Antibody design against a Chitinophaga pinensis T9SS type A sorting domain-containing protein

Target sequence: MGKDAHTMGKNILLYPNPAQSSIRFQFSAQQARMSIFDAVGRQVVPASVIYAGQAIDISQLPTGVYLIQLDINGKKTVKHLLKTAE

Starting heavy and light variable domains, each numbered sequentially: VH: QVQLQESGPGLVKPSETLSLTCTVSGGSISDSNYLWGWIRQPPGKGLEWIGSIHVNGITVYNPSLKSRVTISVDTSKNQFSLKMNSMTAADTAVYYCARIGLGDYDSSGYLIGNAFLYWGQGTLVTVSS VL: QSALTQPPSVSGAPGQRVAISCTGSSANIGADTDVHWYQQLPRTAPKLLIYGNSKRASGVPDRFSGSQSGTSASLVITGLQPEDEADYFCQSVDTSLLMAVFGTGTKVTVL

The predicted pose of the binder on its target:
């Protein structure tokens, strides 16, 4: 399986996207450090440790586009999120 | 060390479109941990953010300029670009490109985020009547 | 709303202390957004000076310090030196407009 930083980005899945109230990530490492930024680069969710398949509450985020950074063993990958209203 | 260099015409006629390119060297525009931005400064005046782009294509623009601005990225050339339509004398300014922090951390682990980390030298664009 | 307010100029003799205010609103600095500061020497591009309210960029002397409280921020220069004569800009983001916003700028004059 992917065991180092050069393959992490290919195997990271964010779902659902678009999302309304919660999201999950799939990745093969034990854990990741997740941060969420708005489109102008302001951190809107502070860095925290997450685990693959964990439900992550985004219900408090306003509708819009977000940039989510995962840091896995020092390798940083960014996925975009479209947050929609119910 | 990352360097940014603006290029494009120094003179634009009223009502025409400004086209500027920023060439990045010493780093990659494909680095997803940054945003890439355009800022302008009329002579003797302050700084105005024009807009920013992420390599994934997500853009955000200053609402006062949004109707006439397009920012794009060309990863094959390690460049990003600004187009601004309908230029007027009020658009005469020095135009800067910059790399903007997104998820960049300093040596003590503090988030640098949304700071304009490195700037190009700037290029004067004059709109002549 | 799309600019942070700074005094147009401040001055001091070498060795003195000067302070530059940066006043925002509840939509930007008051929304717990970070404030960054830039030094612009004559005929040059701005250069990052302070980020994250109070952290000095690489190579910036410790006579420069920043702080934030409420809807305002402040840059303080102690032990003012002739080379500190420059324009200084604060910057943050506006969360309601979703934009980067710069301060109006302050010229520091060393007497």

Every structure and effect described here is a computed prediction, not a measurement.

1. Q: Where does the mutant with heavy N33→I and H54→D land relative to the starting design? A: Far below it in predicted binding. Originally, N33 in CDR-H1 hydrogen-bonds to target Q69 and rests against K76, while H54 in CDR-H2 lies on target L67 and V78. The mutant has no reliable pose. A charged aspartate may suit those hydrophobic neighbours poorly, but either replacement could be responsible. The starting design remains the current lead.

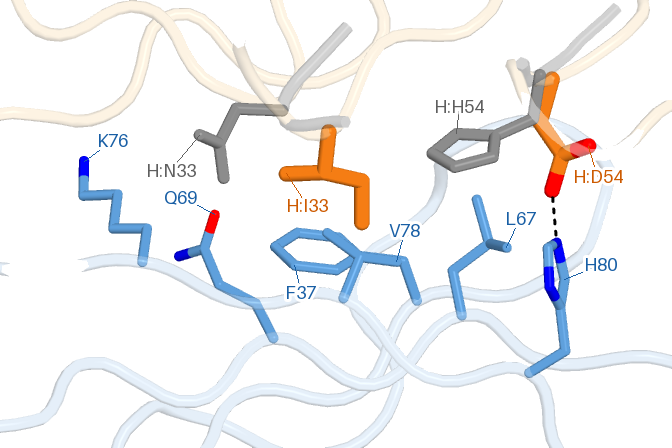
Heavy N33→I and H54→D near target L67, Q69, K76 and V78, with old side chains gray, new ones orange and target residues blue. The close-ups each come from a single predicted structure, whose polar contacts are dashed; the text goes by what most predictions agree on, which may be fewer bonds.

2. Q: Is the mutant with heavy L102→E and G113→A expected to keep, gain or lose binding? A: It is likely to lose a great deal. In CDR-H3, L102 sits against target F37, G41 and L67, and G113 only grazes G41. No dependable binding position emerges for the mutant. Burying a charge on that nonpolar patch is a plausible cause, though the added methyl at heavy 113 may also matter.

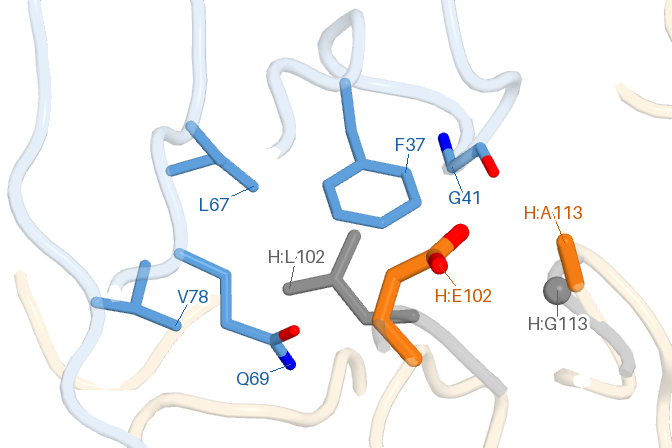
Heavy L102→E and G113→A, overlaid on the earlier pose, near target F37, G41 and L67.

3. Q: In predicted binding, is heavy S32→A with light V93→L an improvement or a regression? A: A large regression. Heavy S32 touches target V78, and light V93 in CDR-L3 lies against target V40 and R42. The mutant's placement is uncertain. Losing the serine hydroxyl could hurt, as could crowding the target loop with a longer leucine.

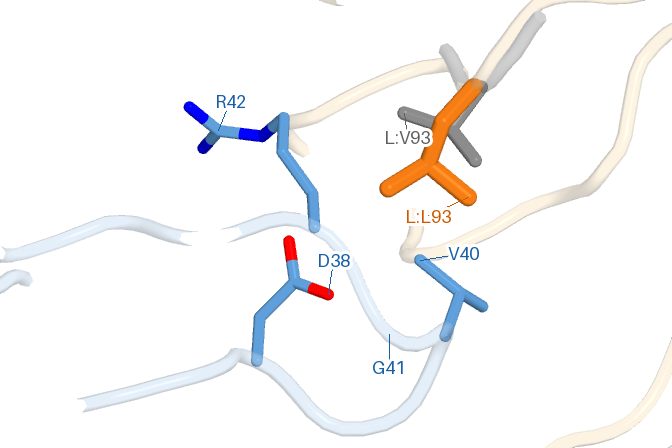
Light V93→L, overlaid on the earlier pose, near target V40 and R42.

4. Q: What is the expected affinity change for heavy N33→Q with light T95→Q? A: A large decrease. In the current lead, heavy N33 meets target Q69 and K76, and light T95 rests on target R42. The mutant finds no convincing pose. Both replacements stay polar but are longer, so fit may matter more than polarity at one or both sites.

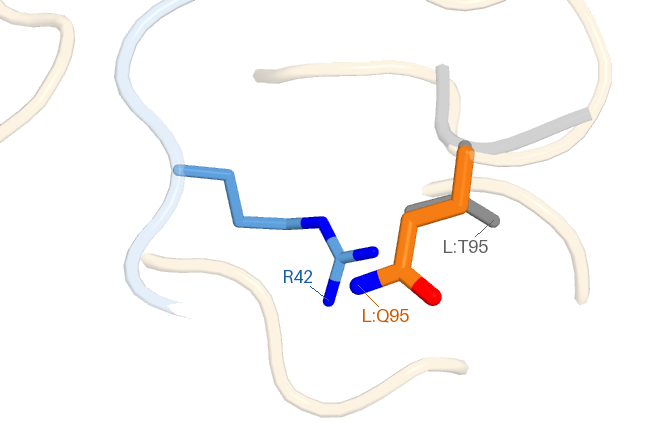
Light T95→Q, overlaid on the earlier pose, beside target R42.

5. Q: Where does heavy G103→P with light L98→G land relative to the current lead? A: Far below it in modelled binding. The backbone of heavy G103 hydrogen-bonds to target Q69 and K76, and light L98 covers target D38 and V40. The mutant cannot be placed with confidence. Proline restricts the backbone and lacks an amide hydrogen, while glycine removes the leucine's packing surface, so either could be costly.

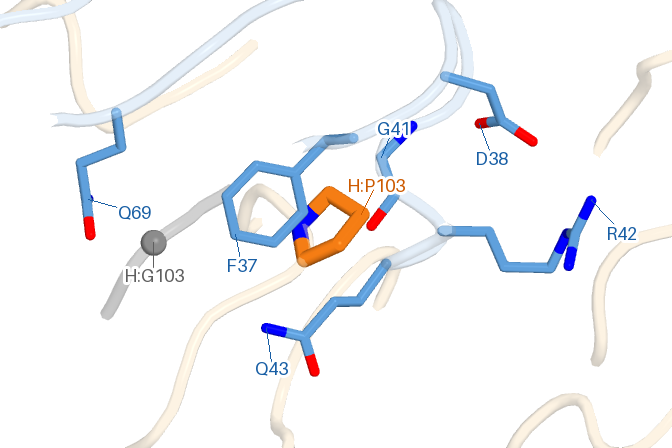
Heavy G103→P, overlaid on the earlier pose, with target F37 and Q69.

6. Q: Should the mutant with heavy L102→F and L111→F keep, gain or lose binding? A: It is predicted to lose much of it. Both CDR-H3 leucines touch target F37, with L102 also reaching G41 and L67, and L111 reaching Q43. The mutant yields no trustworthy pose. Phenylalanine preserves the hydrophobic character, which suggests that one or both rings are the wrong size or shape.

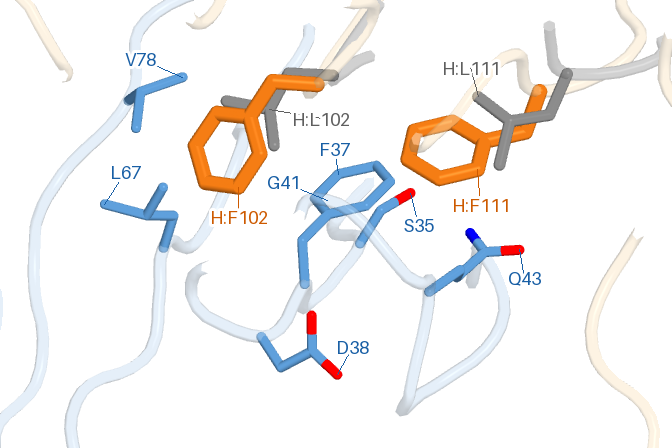
Heavy L102→F and L111→F, overlaid on the earlier pose, near target F37, Q43 and L67.

7. Q: Is heavy N33→T a predicted improvement or regression in binding? A: An improvement. Threonine keeps the contact with target K76 but gives up the hydrogen bond to Q69, so that bond appears dispensable. The contacts alone do not explain the gain, although a compact polar side chain may sit more comfortably here. This mutant becomes the current lead.

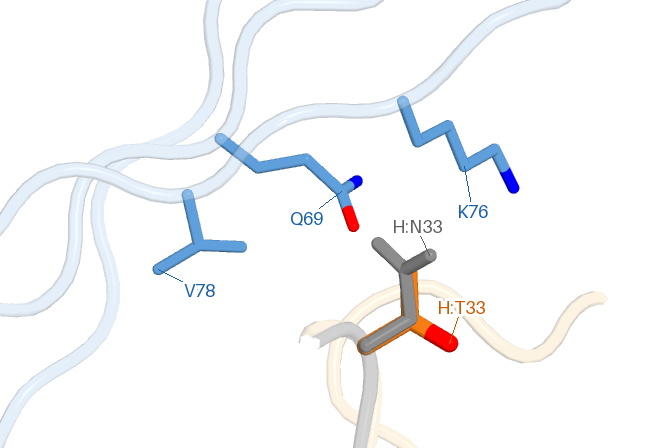
Heavy N33→T beside target Q69, K76 and V78.

8. Q: What affinity change is expected from heavy N56→I with I58→V? A: An increase. In CDR-H2, N56 only brushes target L67 and H80, whereas I56 nestles against L67, V78, K79 and H80. Heavy V58 keeps the contacts I58 makes with target V65 and H80 and adds L67. Heavy S32 also gains a hydrogen bond to the backbone of target K76. Fuller coverage of this largely hydrophobic strand surface probably helps, though the credit belongs to the pair. Both replacements enter the current lead.

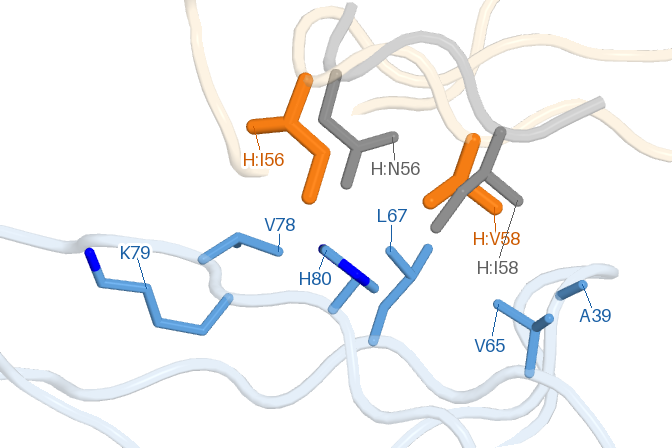
Heavy N56→I and I58→V against target V65, L67, V78, K79 and H80.

9. Q: Where does heavy L111→F with light L98→I land relative to the current lead? A: About on par in predicted binding. Heavy L111 here touches only target Q43, and the phenylalanine adds F37. Light I98 keeps target V40 but loses D38. The gain and loss may offset each other. The ring's acceptance at heavy 111 also casts suspicion on L102→F in mutant 6, although the backgrounds differ. Neither replacement is kept.

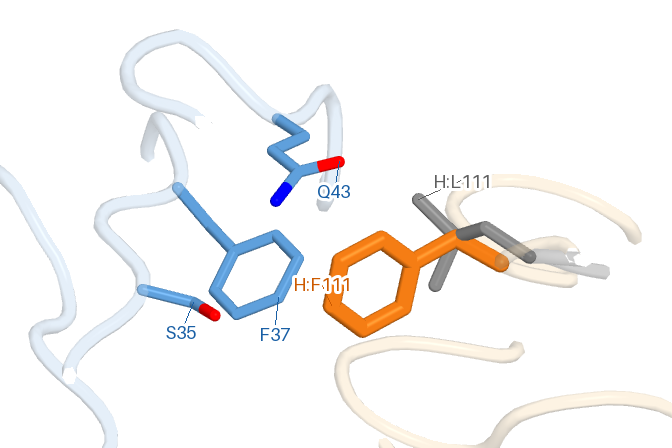
Heavy L111→F near target S35, F37 and Q43.

10. Q: Is heavy I56→P expected to keep, gain or lose binding? A: It is likely to lose some. Isoleucine spans target L67, V78, K79 and H80, but proline merely skims H80. The neighbours shift too: heavy S32 moves its hydrogen bond from the backbone of target K76 to that of V78, and heavy L35 trades target V40 for L67. Heavy V58 loses target L67, while heavy H54 gains a hydrogen bond to target H80. The new contacts apparently cannot make up for the lost packing, and I56 stays.

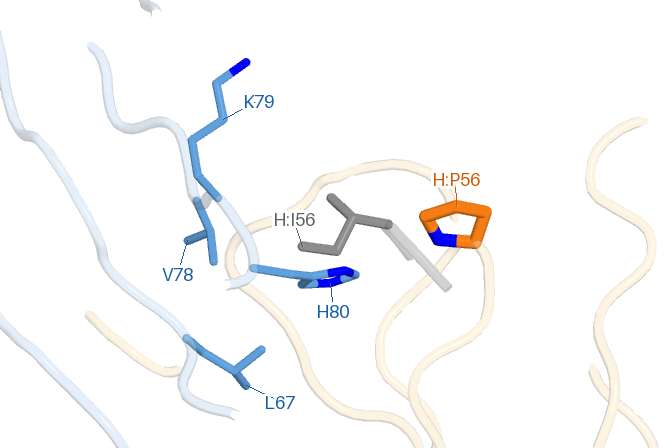
Heavy I56→P near target L67, V78, K79 and H80.

11. Q: In modelled binding, is heavy G101→Y an improvement or a regression? A: A severe regression. G101 in CDR-H3 makes only a glancing contact with target G41, and the tyrosine mutant has no settled pose. So little contact hardly explains the loss. The glycine may instead let the loop adopt the shape that presents neighbouring L102 and G103.

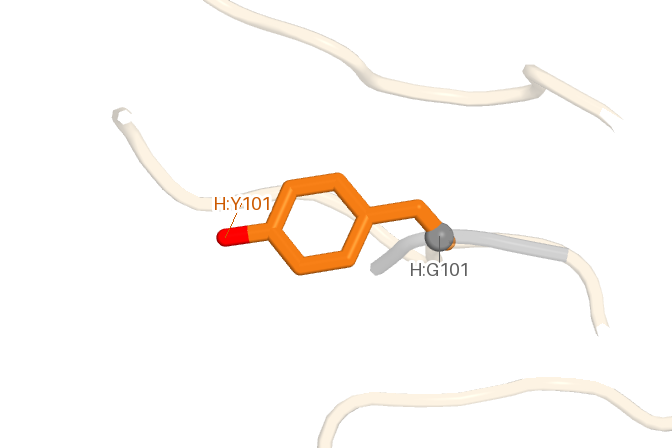
Heavy G101→Y, overlaid on the earlier pose, with no target residue close enough to draw.

12. Q: What is the expected affinity change for heavy I112→L with light A100→T? A: An increase. Heavy 112 in CDR-H3 has no lasting target contact with either side chain, and light 100 in CDR-L3 only grazes target V40 before and after. The contacts leave the gain unexplained, though an indirect effect on loop shape is possible. Both replacements are carried into the current lead.

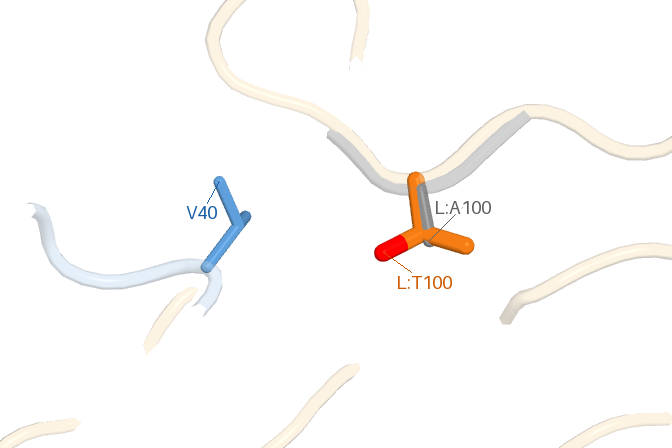
Light A100→T near target V40.

13. Q: Where does heavy I56→M with L102→R land relative to the current lead? A: Far below it in predicted binding. Methionine keeps only target H80, losing L67, V78 and K79. Arginine still reaches target F37, G41 and L67, but brings a charge to a nonpolar patch. The hydrogen bonds from heavy S32 to the target K76 backbone and from heavy G103 to target Q69 also disappear. Both replacements may contribute, and retaining the same neighbours does not guarantee suitable chemistry.

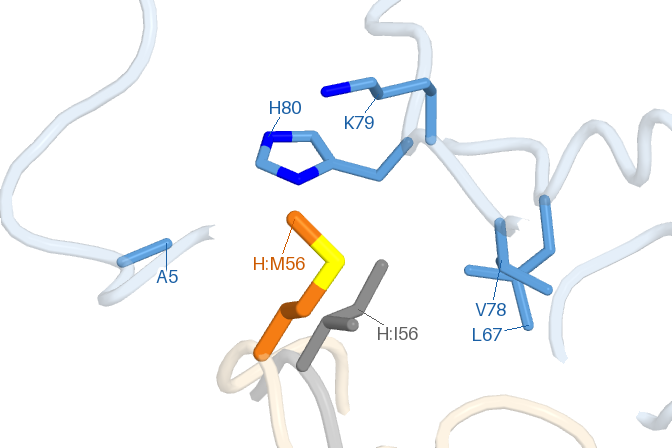
Heavy I56→M near target L67, V78, K79 and H80.

14. Q: Would heavy G103→S keep, gain or lose binding? A: It is predicted to lose heavily. In the current lead, the G103 backbone hydrogen-bonds to target Q69, while the serine mutant has no credible pose. Serine could in principle make the same backbone bond, so the site may need glycine's small size or its unusual backbone angles.

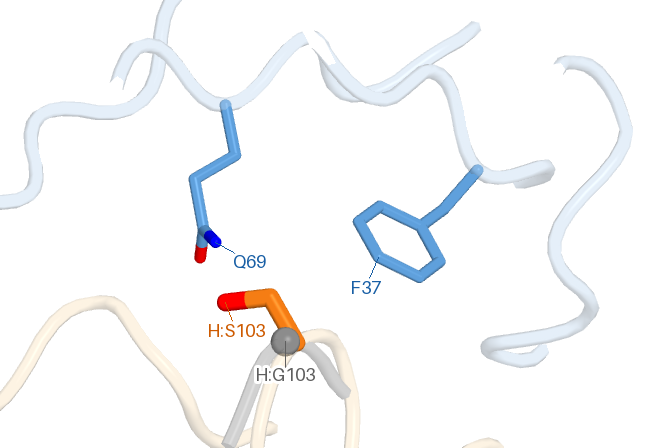
Heavy G103→S, overlaid on the earlier pose, near target F37 and Q69.

15. Q: Is heavy L111→S an improvement or a regression in computed binding? A: A large regression. L111 lies against target F37 and Q43 in the current lead, and with serine the pose becomes uncertain. Since phenylalanine is tolerated in mutant 9, this position seems to need a sizeable hydrophobic side chain, which small, polar serine cannot supply.

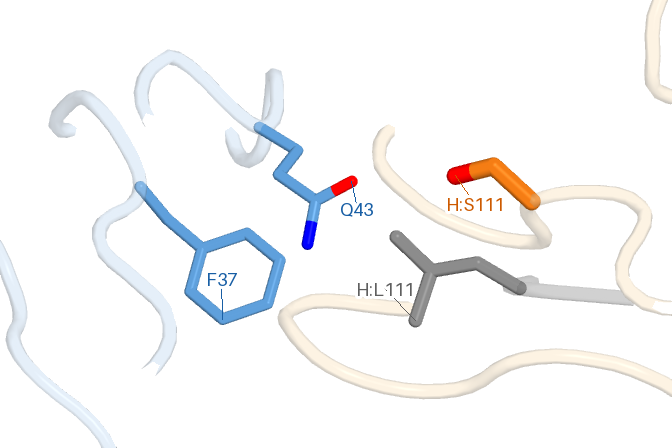
Heavy L111→S, overlaid on the earlier pose, near target F37 and Q43.

16. Q: What affinity change is expected from heavy G103→Q? A: A large decrease. Glycine bonds to target Q69 through its backbone, and the glutamine mutant has no reliable placement. Together with the serine result, this suggests that the position has little tolerance for any side chain, even one able to form hydrogen bonds. The glycine stays.

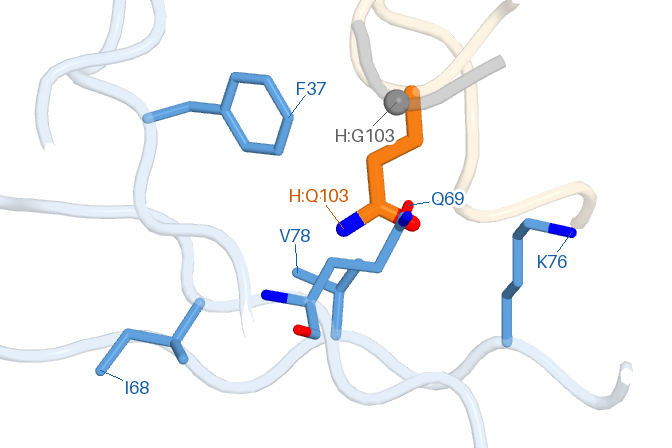
Heavy G103→Q, overlaid on the earlier pose, near target F37, Q69, K76 and V78.

The best design is mutant 12, which carries heavy N33→T, N56→I, I58→V and I112→L with light A100→T. Its interface is confidently modelled, and its predicted binding is far better than that of the starting design.

Final sequences: VH: QVQLQESGPGLVKPSETLSLTCTVSGGSISDSTYLWGWIRQPPGKGLEWIGSIHVIGVTVYNPSLKSRVTISVDTSKNQFSLKMNSMTAADTAVYYCARIGLGDYDSSGYLLGNAFLYWGQGTLVTVSS VL: QSALTQPPSVSGAPGQRVAISCTGSSANIGADTDVHWYQQLPRTAPKLLIYGNSKRASGVPDRFSGSQSGTSASLVITGLQPEDEADYFCQSVDTSLLMTVFGTGTKVTVL

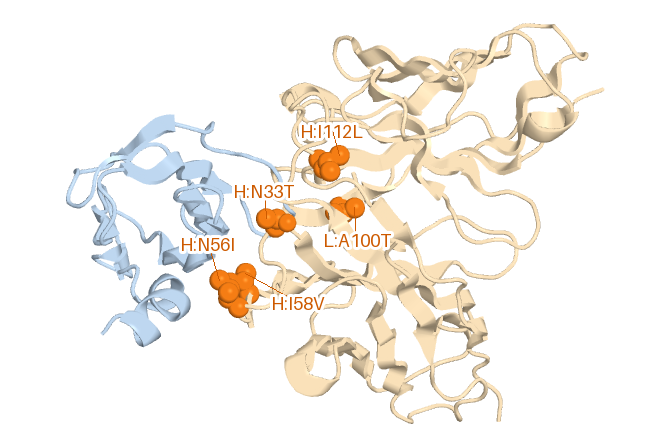
The final complex, with the target pale blue, the binder pale orange and side chains that differ from the start as orange spheres.

The predictions favor a binder that covers the target's nonpolar strand surface with well-fitted side chains. Heavy H54, I56 and V58 share target L67 and between them reach V65, V78, K79 and H80, with branched hydrophobic residues preferred at 56 and 58. Around target F37, the favored residues are leucine at heavy 102 and a sizeable hydrophobic residue at heavy 111. Target V40 is surrounded by heavy L35, W49 and V60 and light V93 and L98, while light T33 and T95 rest against target R42.

Near target K76 and Q69, the predictions favor small residues: serine at heavy 32, threonine at heavy 33 and glycine at heavy 103, whose backbone makes the bond to Q69. Heavy L112 and light T100 are favored as a pair despite making little contact. The clearest things to avoid are replacing heavy G101 or G103, putting serine at heavy 111 and putting proline at heavy 56. Charges at heavy 54 or 102 and an aromatic ring at heavy 102 also look unfavorable, though each appears only alongside another replacement.